The starting design was a 65-residue minibinder that rested two of its helices against a bacterial 2Fe-2S ferredoxin-type domain-containing protein from Pseudomonadota. All structures and binding changes described here were computed, and none was measured.

Target sequence: MVSVTFIDRAGTARQVQAEPGSTLMLAARDNGIPGIVAECGGMAACATCHVYIDDRYLPLTGAMGDDEDALLDFTDERTPNSRLACQVVITPQLEGLIARTPEEQ

Starting design: QGPSFEEIVAEAFKKLPLAKRLLKRAPGKVLSRREQMEMLMRYIYRMARRTGQLEKYYEFARAVQ

Computed backbone of the complex, before any changes:
Amino acid sequence: MVSVTFIDRAGTARQVQAEPGSTLMLAARDNGIPGIVAECGGMAACATCHVYIDDRYLPLTGAMGDDEDALLDFTDERTPNSRLACQVVITPQLEGLIARTPEEQ
Amino acid sequence: QGPSFEEIVAEAFKKLPLAKRLLKRAPGKVLSRREQMEMLMRYIYRMARRTGQLEKYYEFARAVQ
Repeated sequence: MVSVTFIDRAGTARQVQAEPGSTLMLAARDNGIPGIVAECGGMAACATCHVYIDDRYLPLTGAMGDDEDALLDFTDERTPNSRLACQVVITPQLEGLIARTPEEQ
Repeated sequence: QGPSFEEIVAEAFKKLPLAKRLLKRAPGKVLSRREQMEMLMRYIYRMARRTGQLEKYYEFARAVQ
């Protein structure tokens, strides 16, 4: 298991255990993390798995594909730290990962 | 020195099919024509705002209605 911490807009930290080979989105959904929605039913629904990855771990989250890159550009909240949680595969190198949810999810 | 308005529009249309590939992973979910137009227009608005080209945006938006 890999420890991941989700920080909401109020600054509340919630640490969960994520299974290697799963995704950051599934870890959030399976642990009831507010502000991350697993179902893609349209532009707004897919944007709700948007998270900001802490700088230390961002290079370890793997490459961003062209489809993720394009979808993030259709949101208002994109920063250099943005990823879609469904595209981040959990690996042992992500132990201690910190992810923040956007203010306006 | 930033992109022209025409380049912003072209980029939006280039990005939309790539975004749709990711959205197709949700079973039974297909963006309607209206939803796709809304995505394009919001992107174009934001980029036009950031580059000082909102006048061109409003002309464009009126023409596509």

The binder's first helix lay along an acidic helical stretch of the target, from Asp66 to Phe74, which also presented the nonpolar side chains of Ala70, Leu71 and Phe74 itself. From the second helix, binder Met39, Tyr43 and Arg46 gathered around the target's Phe74. Each step made one replacement in the template, meaning the best design up to that point.

## Step 1: Lys15Leu

Lys15Leu, in the first helix, gave a large predicted loss. The lysine had lain against target Ala70, Asp73 and Phe74 and formed a salt bridge with Asp73. Leucine offered hydrocarbon but no charge, and the variant could not be placed reliably on the target. Losing the bridge was a likely cause.

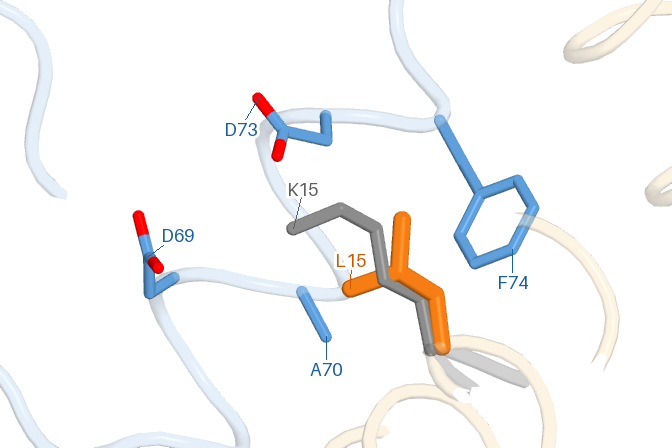
Lys15Leu is overlaid on the template's pose, with the old side chain in gray, the new one in orange, and target Asp69, Ala70, Asp73 and Phe74 in blue. In every panel, a dashed line is a polar contact in that particular model; a bond that most other predictions lack is treated as absent in the text.

## Step 2: Leu22Thr

Predicted binding was much weaker with Leu22Thr. This first-helix leucine had touched target Asp67, Glu68, Leu71 and Gln87, whereas the variant had no dependable binding arrangement. Threonine is shorter, more polar and less at home in a helix, so it probably covered that patch poorly.

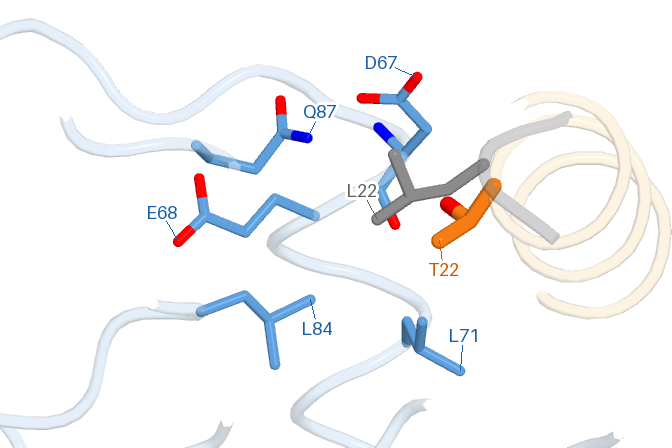
Leu22Thr is superimposed on the template's pose beside target Asp67, Glu68, Leu71 and Gln87.

## Step 3: Tyr43Phe

Computed binding went down sharply with Tyr43Phe, in the second helix. The tyrosine had rested against target Asp73 and Phe74, and removing just its hydroxyl left the complex uncertain. No hydrogen bond to the target had been identified for that group, so the contacts did not explain the loss.

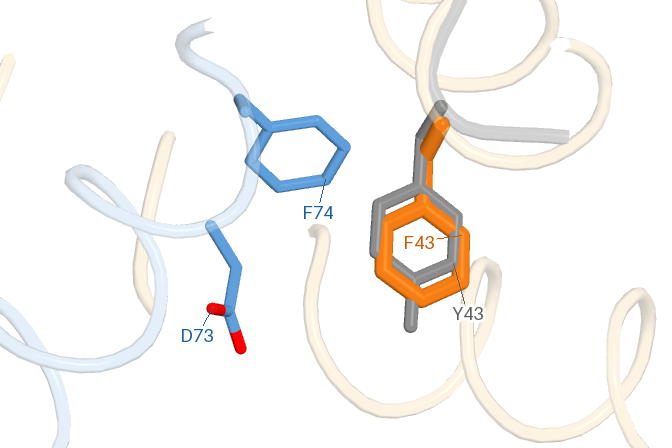
Tyr43Phe is laid onto the template's pose next to target Asp73 and Phe74.

## Step 4: Leu23Thr

Leu23Thr decreased predicted affinity. The leucine, in the first helix, had made a hydrophobic contact with target Leu71, and with threonine the binder's position became unclear. A smaller, polar side chain was presumably a poorer partner for that oily surface.

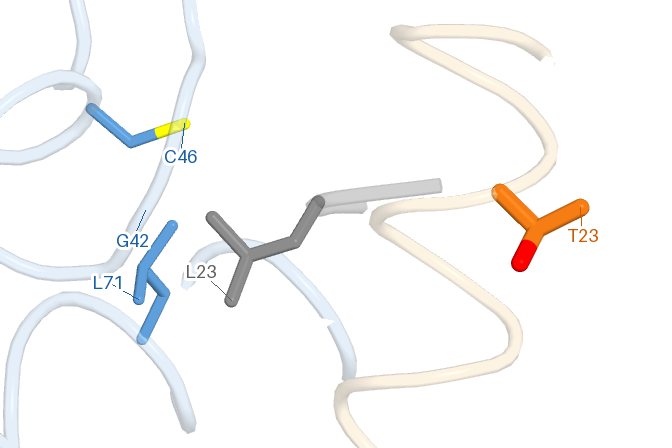
Leu23Thr is overlaid on the template's pose near target Gly42, Cys46 and Leu71.

## Step 5: Leu22Val

Leu22Val brought a large predicted loss, and the starting design remained the template. No trustworthy complex emerged. Valine is nonpolar but shares threonine's short, branched shape, which suggested that polarity alone had not caused the loss in step 2. Reaching target Leu71 and its neighbors might require a longer side chain.

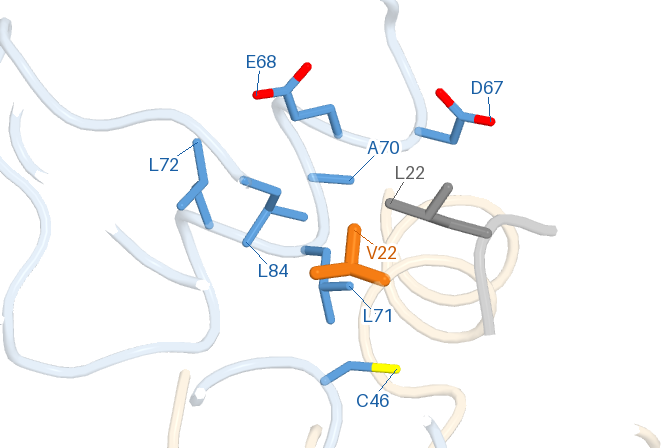
Leu22Val is set on the template's pose among target Asp67, Glu68, Leu71 and Leu84.

## Step 6: Leu22Phe

With Leu22Phe, predicted binding was stronger. Phenylalanine kept the contacts with target Asp67, Glu68, Leu71 and Gln87 and added one with Leu84. The larger hydrophobic ring apparently filled space that leucine only partly occupied and that valine and threonine could not reach. This variant became the template.

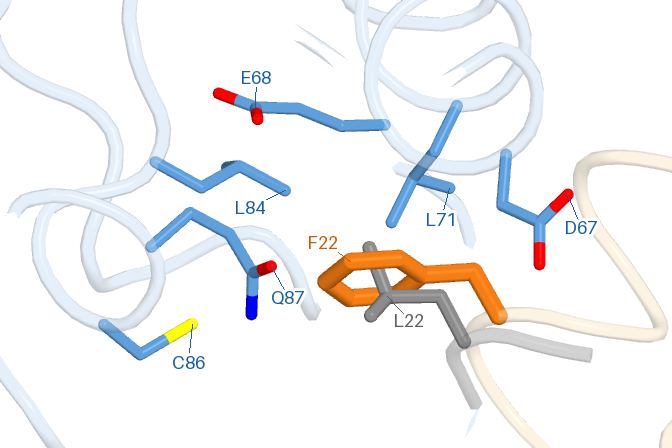
Leu22Phe is shown with target Asp67, Glu68, Leu71, Leu84, Cys86 and Gln87.

## Step 7: Lys29Gln

Predicted affinity decreased greatly with Lys29Gln, in a binder loop. The lysine had touched target Gly41 and hydrogen-bonded to its backbone. Glutamine can also donate a hydrogen bond, yet the variant found no convincing placement, so lysine's length or charge may have mattered.

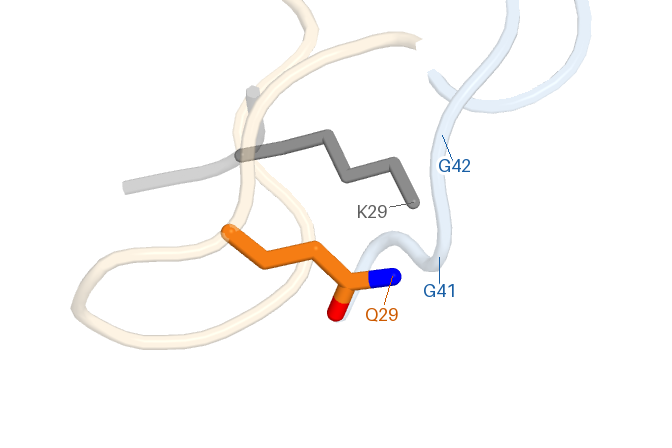
Lys29Gln is superimposed on the template's pose by target Gly41 and Gly42.

## Step 8: Met39Ala

Met39Ala made predicted binding far weaker. From the second helix, methionine had reached both Ala44 and Phe74 of the target. The variant's interface was uncertain, but cutting the side chain back to a methyl group would be expected to leave a gap between them.

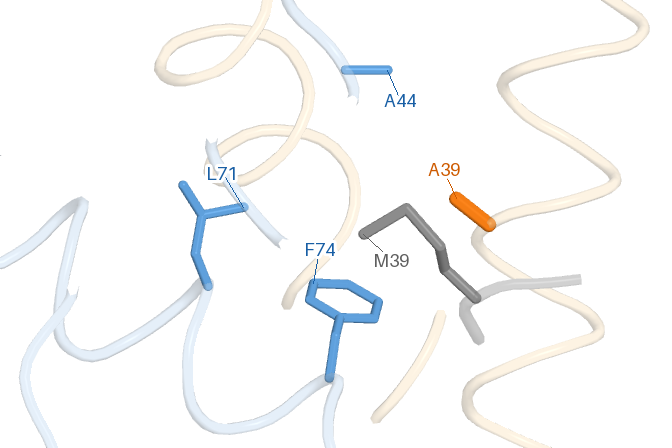
Met39Ala appears with target Ala44, Leu71 and Phe74.

## Step 9: Leu18Glu

A large predicted loss followed Leu18Glu. The first-helix leucine had leaned on target Ala70, and the variant could not be positioned with confidence. Glutamate probably both gave up a nonpolar contact and brought negative charge close to the target's Asp66 and Asp67.

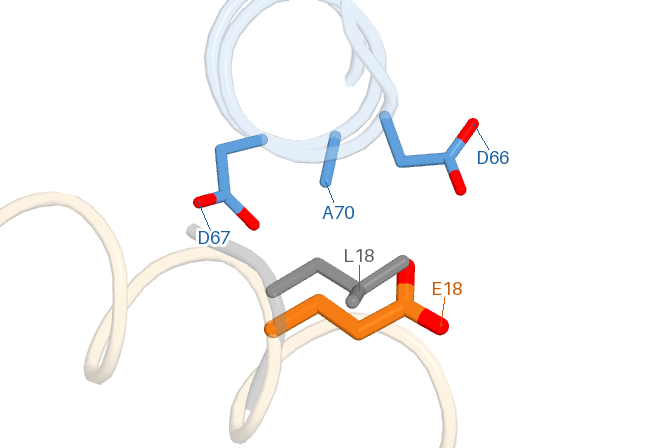
Leu18Glu is drawn beside target Asp66, Asp67 and Ala70.

## Step 10: Ala19Trp

Ala19Trp sent computed binding steeply down. Alanine had sat where the first helix met target Leu71 and Phe74, while tryptophan yielded no well-defined complex. Although these neighbors were hydrophobic, there was probably too little room for the bulky ring.

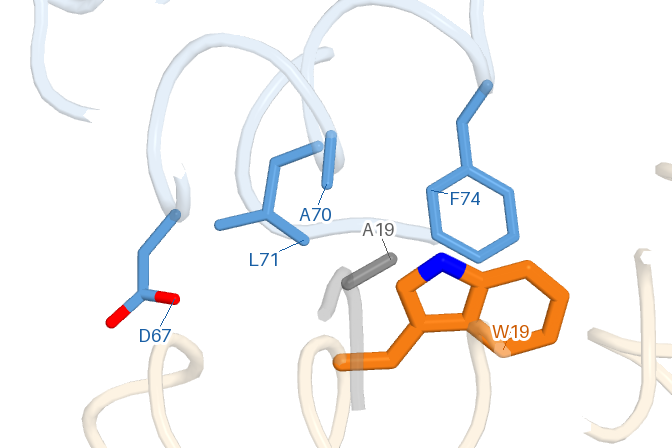
Ala19Trp is shown among target Asp67, Ala70, Leu71 and Phe74.

## Step 11: Lys29His

Predicted binding was much weaker for Lys29His. As with glutamine, no reliable arrangement replaced the one in which lysine bonded to the backbone of target Gly41. Histidine is also shorter and mostly neutral, again suggesting a preference for a long, positive side chain in this loop.

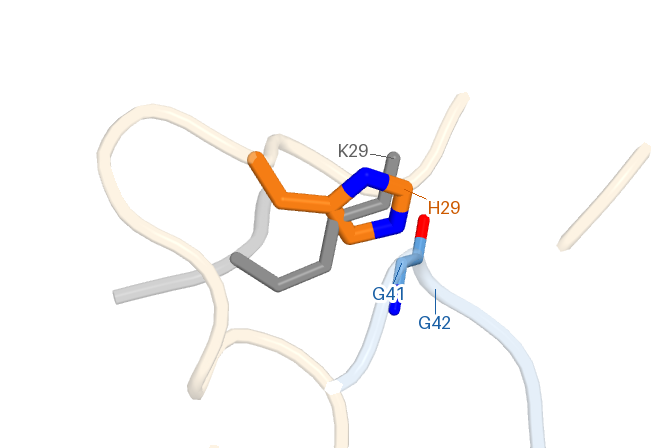
Lys29His is laid onto the template's pose near target Gly41 and Gly42.

## Step 12: Ala19Leu

Ala19Leu greatly decreased predicted affinity. Leucine is smaller than tryptophan and well suited to helices, but it too left the binder's placement in doubt. Together, the two replacements suggested that alanine's small size let the helix lie close against target Leu71 and Phe74.

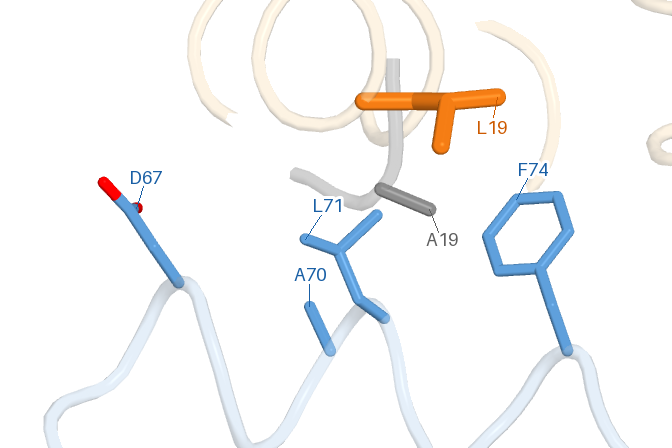
Ala19Leu appears alongside target Asp67, Ala70, Leu71 and Phe74.

## Step 13: Phe22Arg

Phe22Arg produced a large predicted loss. Arginine might have paired with target Asp67 or Glu68, but no credible complex emerged. The phenylalanine had also covered target Leu71 and Leu84, so the position seemed to need hydrophobic bulk as well as reach.

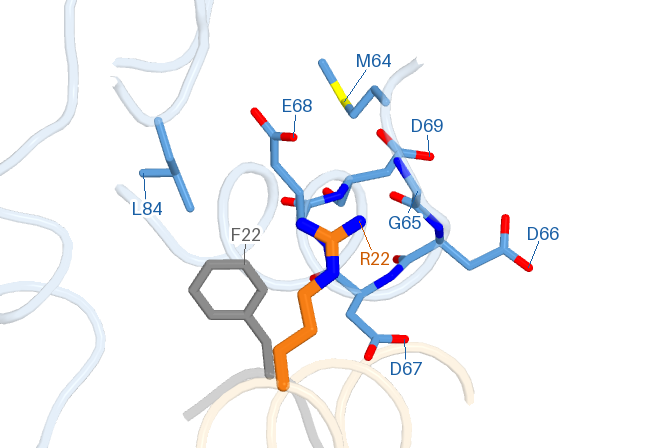
Phe22Arg is overlaid on the template's pose with target Asp66, Asp67, Glu68, Asp69 and Leu84.

## Step 14: Glu38Leu

Computed binding went down with Glu38Leu, in the second helix. Glutamate had only grazed target Met43, and leucine made no consistent target contact. Elsewhere, binder Arg25 gained a hydrogen bond to target Gln87, so the contacts offered little explanation for the decline.

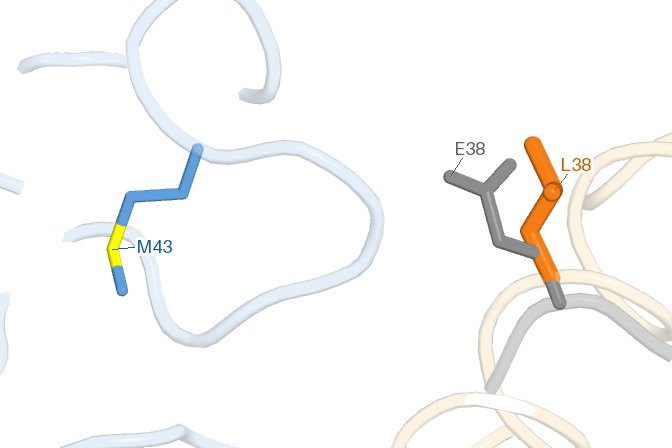
Glu38Leu is drawn with target Met43.

## Step 15: Met39Ile

With Met39Ile, predicted binding was far weaker. Isoleucine preserved roughly the size and hydrophobicity of methionine, yet the fit became uncertain, as it had with alanine. Spanning target Ala44 and Phe74 may have depended on methionine's long, flexible, unbranched chain.

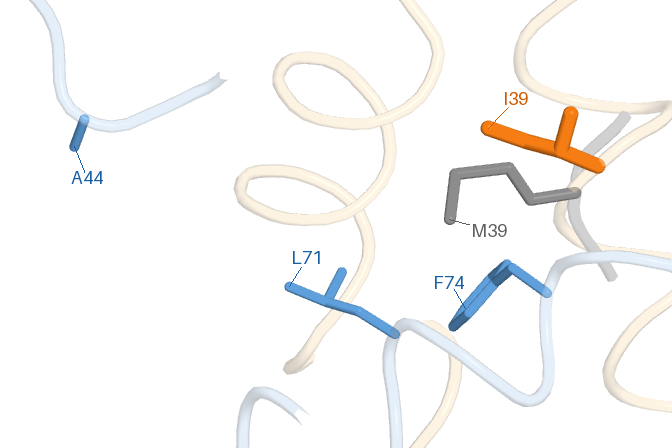
Met39Ile is shown next to target Ala44, Leu71 and Phe74.

## Step 16: Pro27His

Pro27His gave a large predicted gain. At the end of the first helix, proline had only brushed target Cys40, whereas histidine settled against target Cys86. The benefit could have come from that contact, from releasing proline's constraint on the backbone, or from both. His27 joined Phe22 in the template.

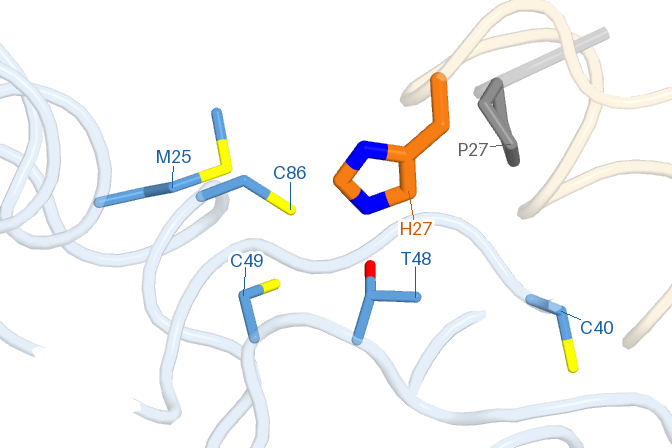
Pro27His appears with target Met25, Cys40, Thr48, Cys49 and Cys86.

## Step 17: Ala26Glu

Predicted affinity increased with Ala26Glu, which was carried into the template. The first-helix alanine had made only glancing contact with target Cys86 and Gln87. The longer glutamate formed a hydrogen bond to Gln87, a plausible source of the gain. Elsewhere, binder Leu18 picked up a contact with target Asp67, and binder Arg42 with target Met43.

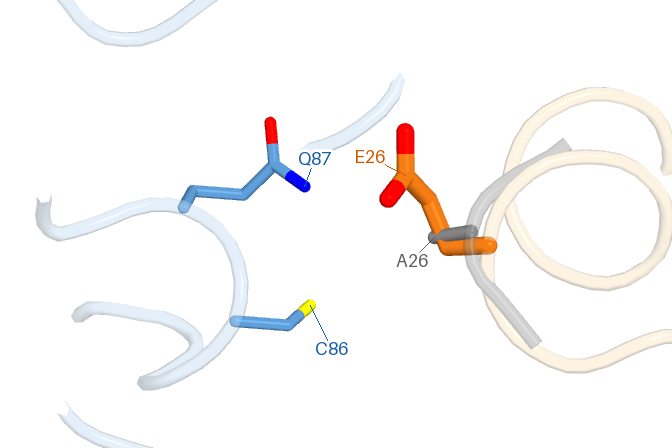
Ala26Glu is drawn beside target Cys86 and Gln87.

## Step 18: Lys15Arg

Lys15Arg weakened predicted binding, so lysine stayed. Arginine retained the contacts with target Ala70, Asp73 and Phe74, kept the Asp73 salt bridge and added one to Asp69. It also came close to the target's Arg78, and repulsion between the positive charges may have outweighed the new bridge.

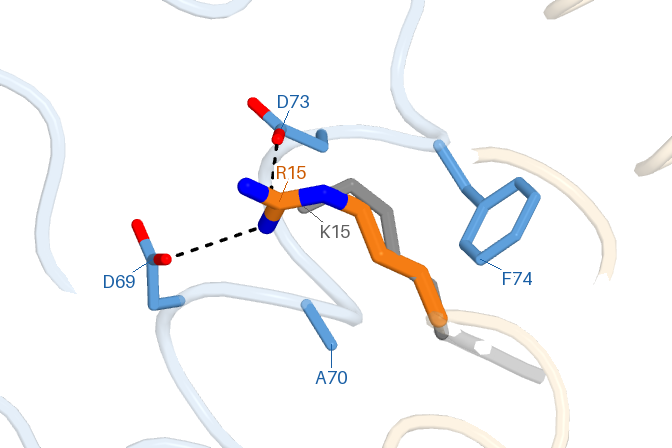
Lys15Arg is shown with target Asp69, Ala70, Asp73 and Phe74.

## The final design

The best design combined Leu22Phe/Ala26Glu/Pro27His. Its interface was modelled with confidence, and its predicted binding was much stronger than that of the starting design.

Final sequence: QGPSFEEIVAEAFKKLPLAKRFLKREHGKVLSRREQMEMLMRYIYRMARRTGQLEKYYEFARAVQ

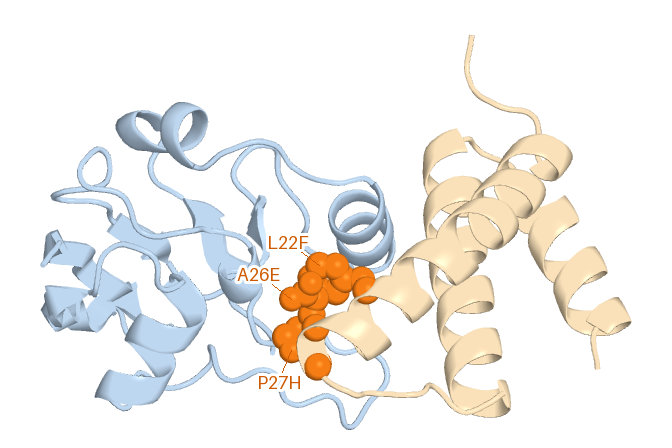
The whole final complex is shown with the target in pale blue, the binder in pale orange and the Leu22Phe/Ala26Glu/Pro27His side chains as orange spheres.

## What this target wants

The predictions favored a closely fitted hydrophobic center over target Leu71 and Phe74. On the binder, that meant a small alanine at 19, leucines at 18 and 23, a flexible methionine at 39, tyrosine at 43, and a large nonpolar ring at 22 that reached target Leu84. Near the end of the first helix, they favored glutamate at 26 to hydrogen-bond with target Gln87, and histidine at 27, which in the final complex touched target Met25 and Cys86.

Around this center, positive side chains met the target's acids. Binder Lys15 paired with target Asp73 and was preferred to both leucine and arginine. Binder Arg21 and Arg25 bridged to target Asp67, and binder Arg42 and Arg46 to target Asp76, although no step tested those arginines. Lysine was also preferred at binder loop position 29.

On the binder, the predictions argued against bulk at 19, short or charged side chains at 22, an acid at 18, and shortening or branching at 39. Even conservative replacements such as Tyr43Phe and Lys15Arg brought predicted losses, so the particular shape of a side chain appeared to matter along with its chemical class.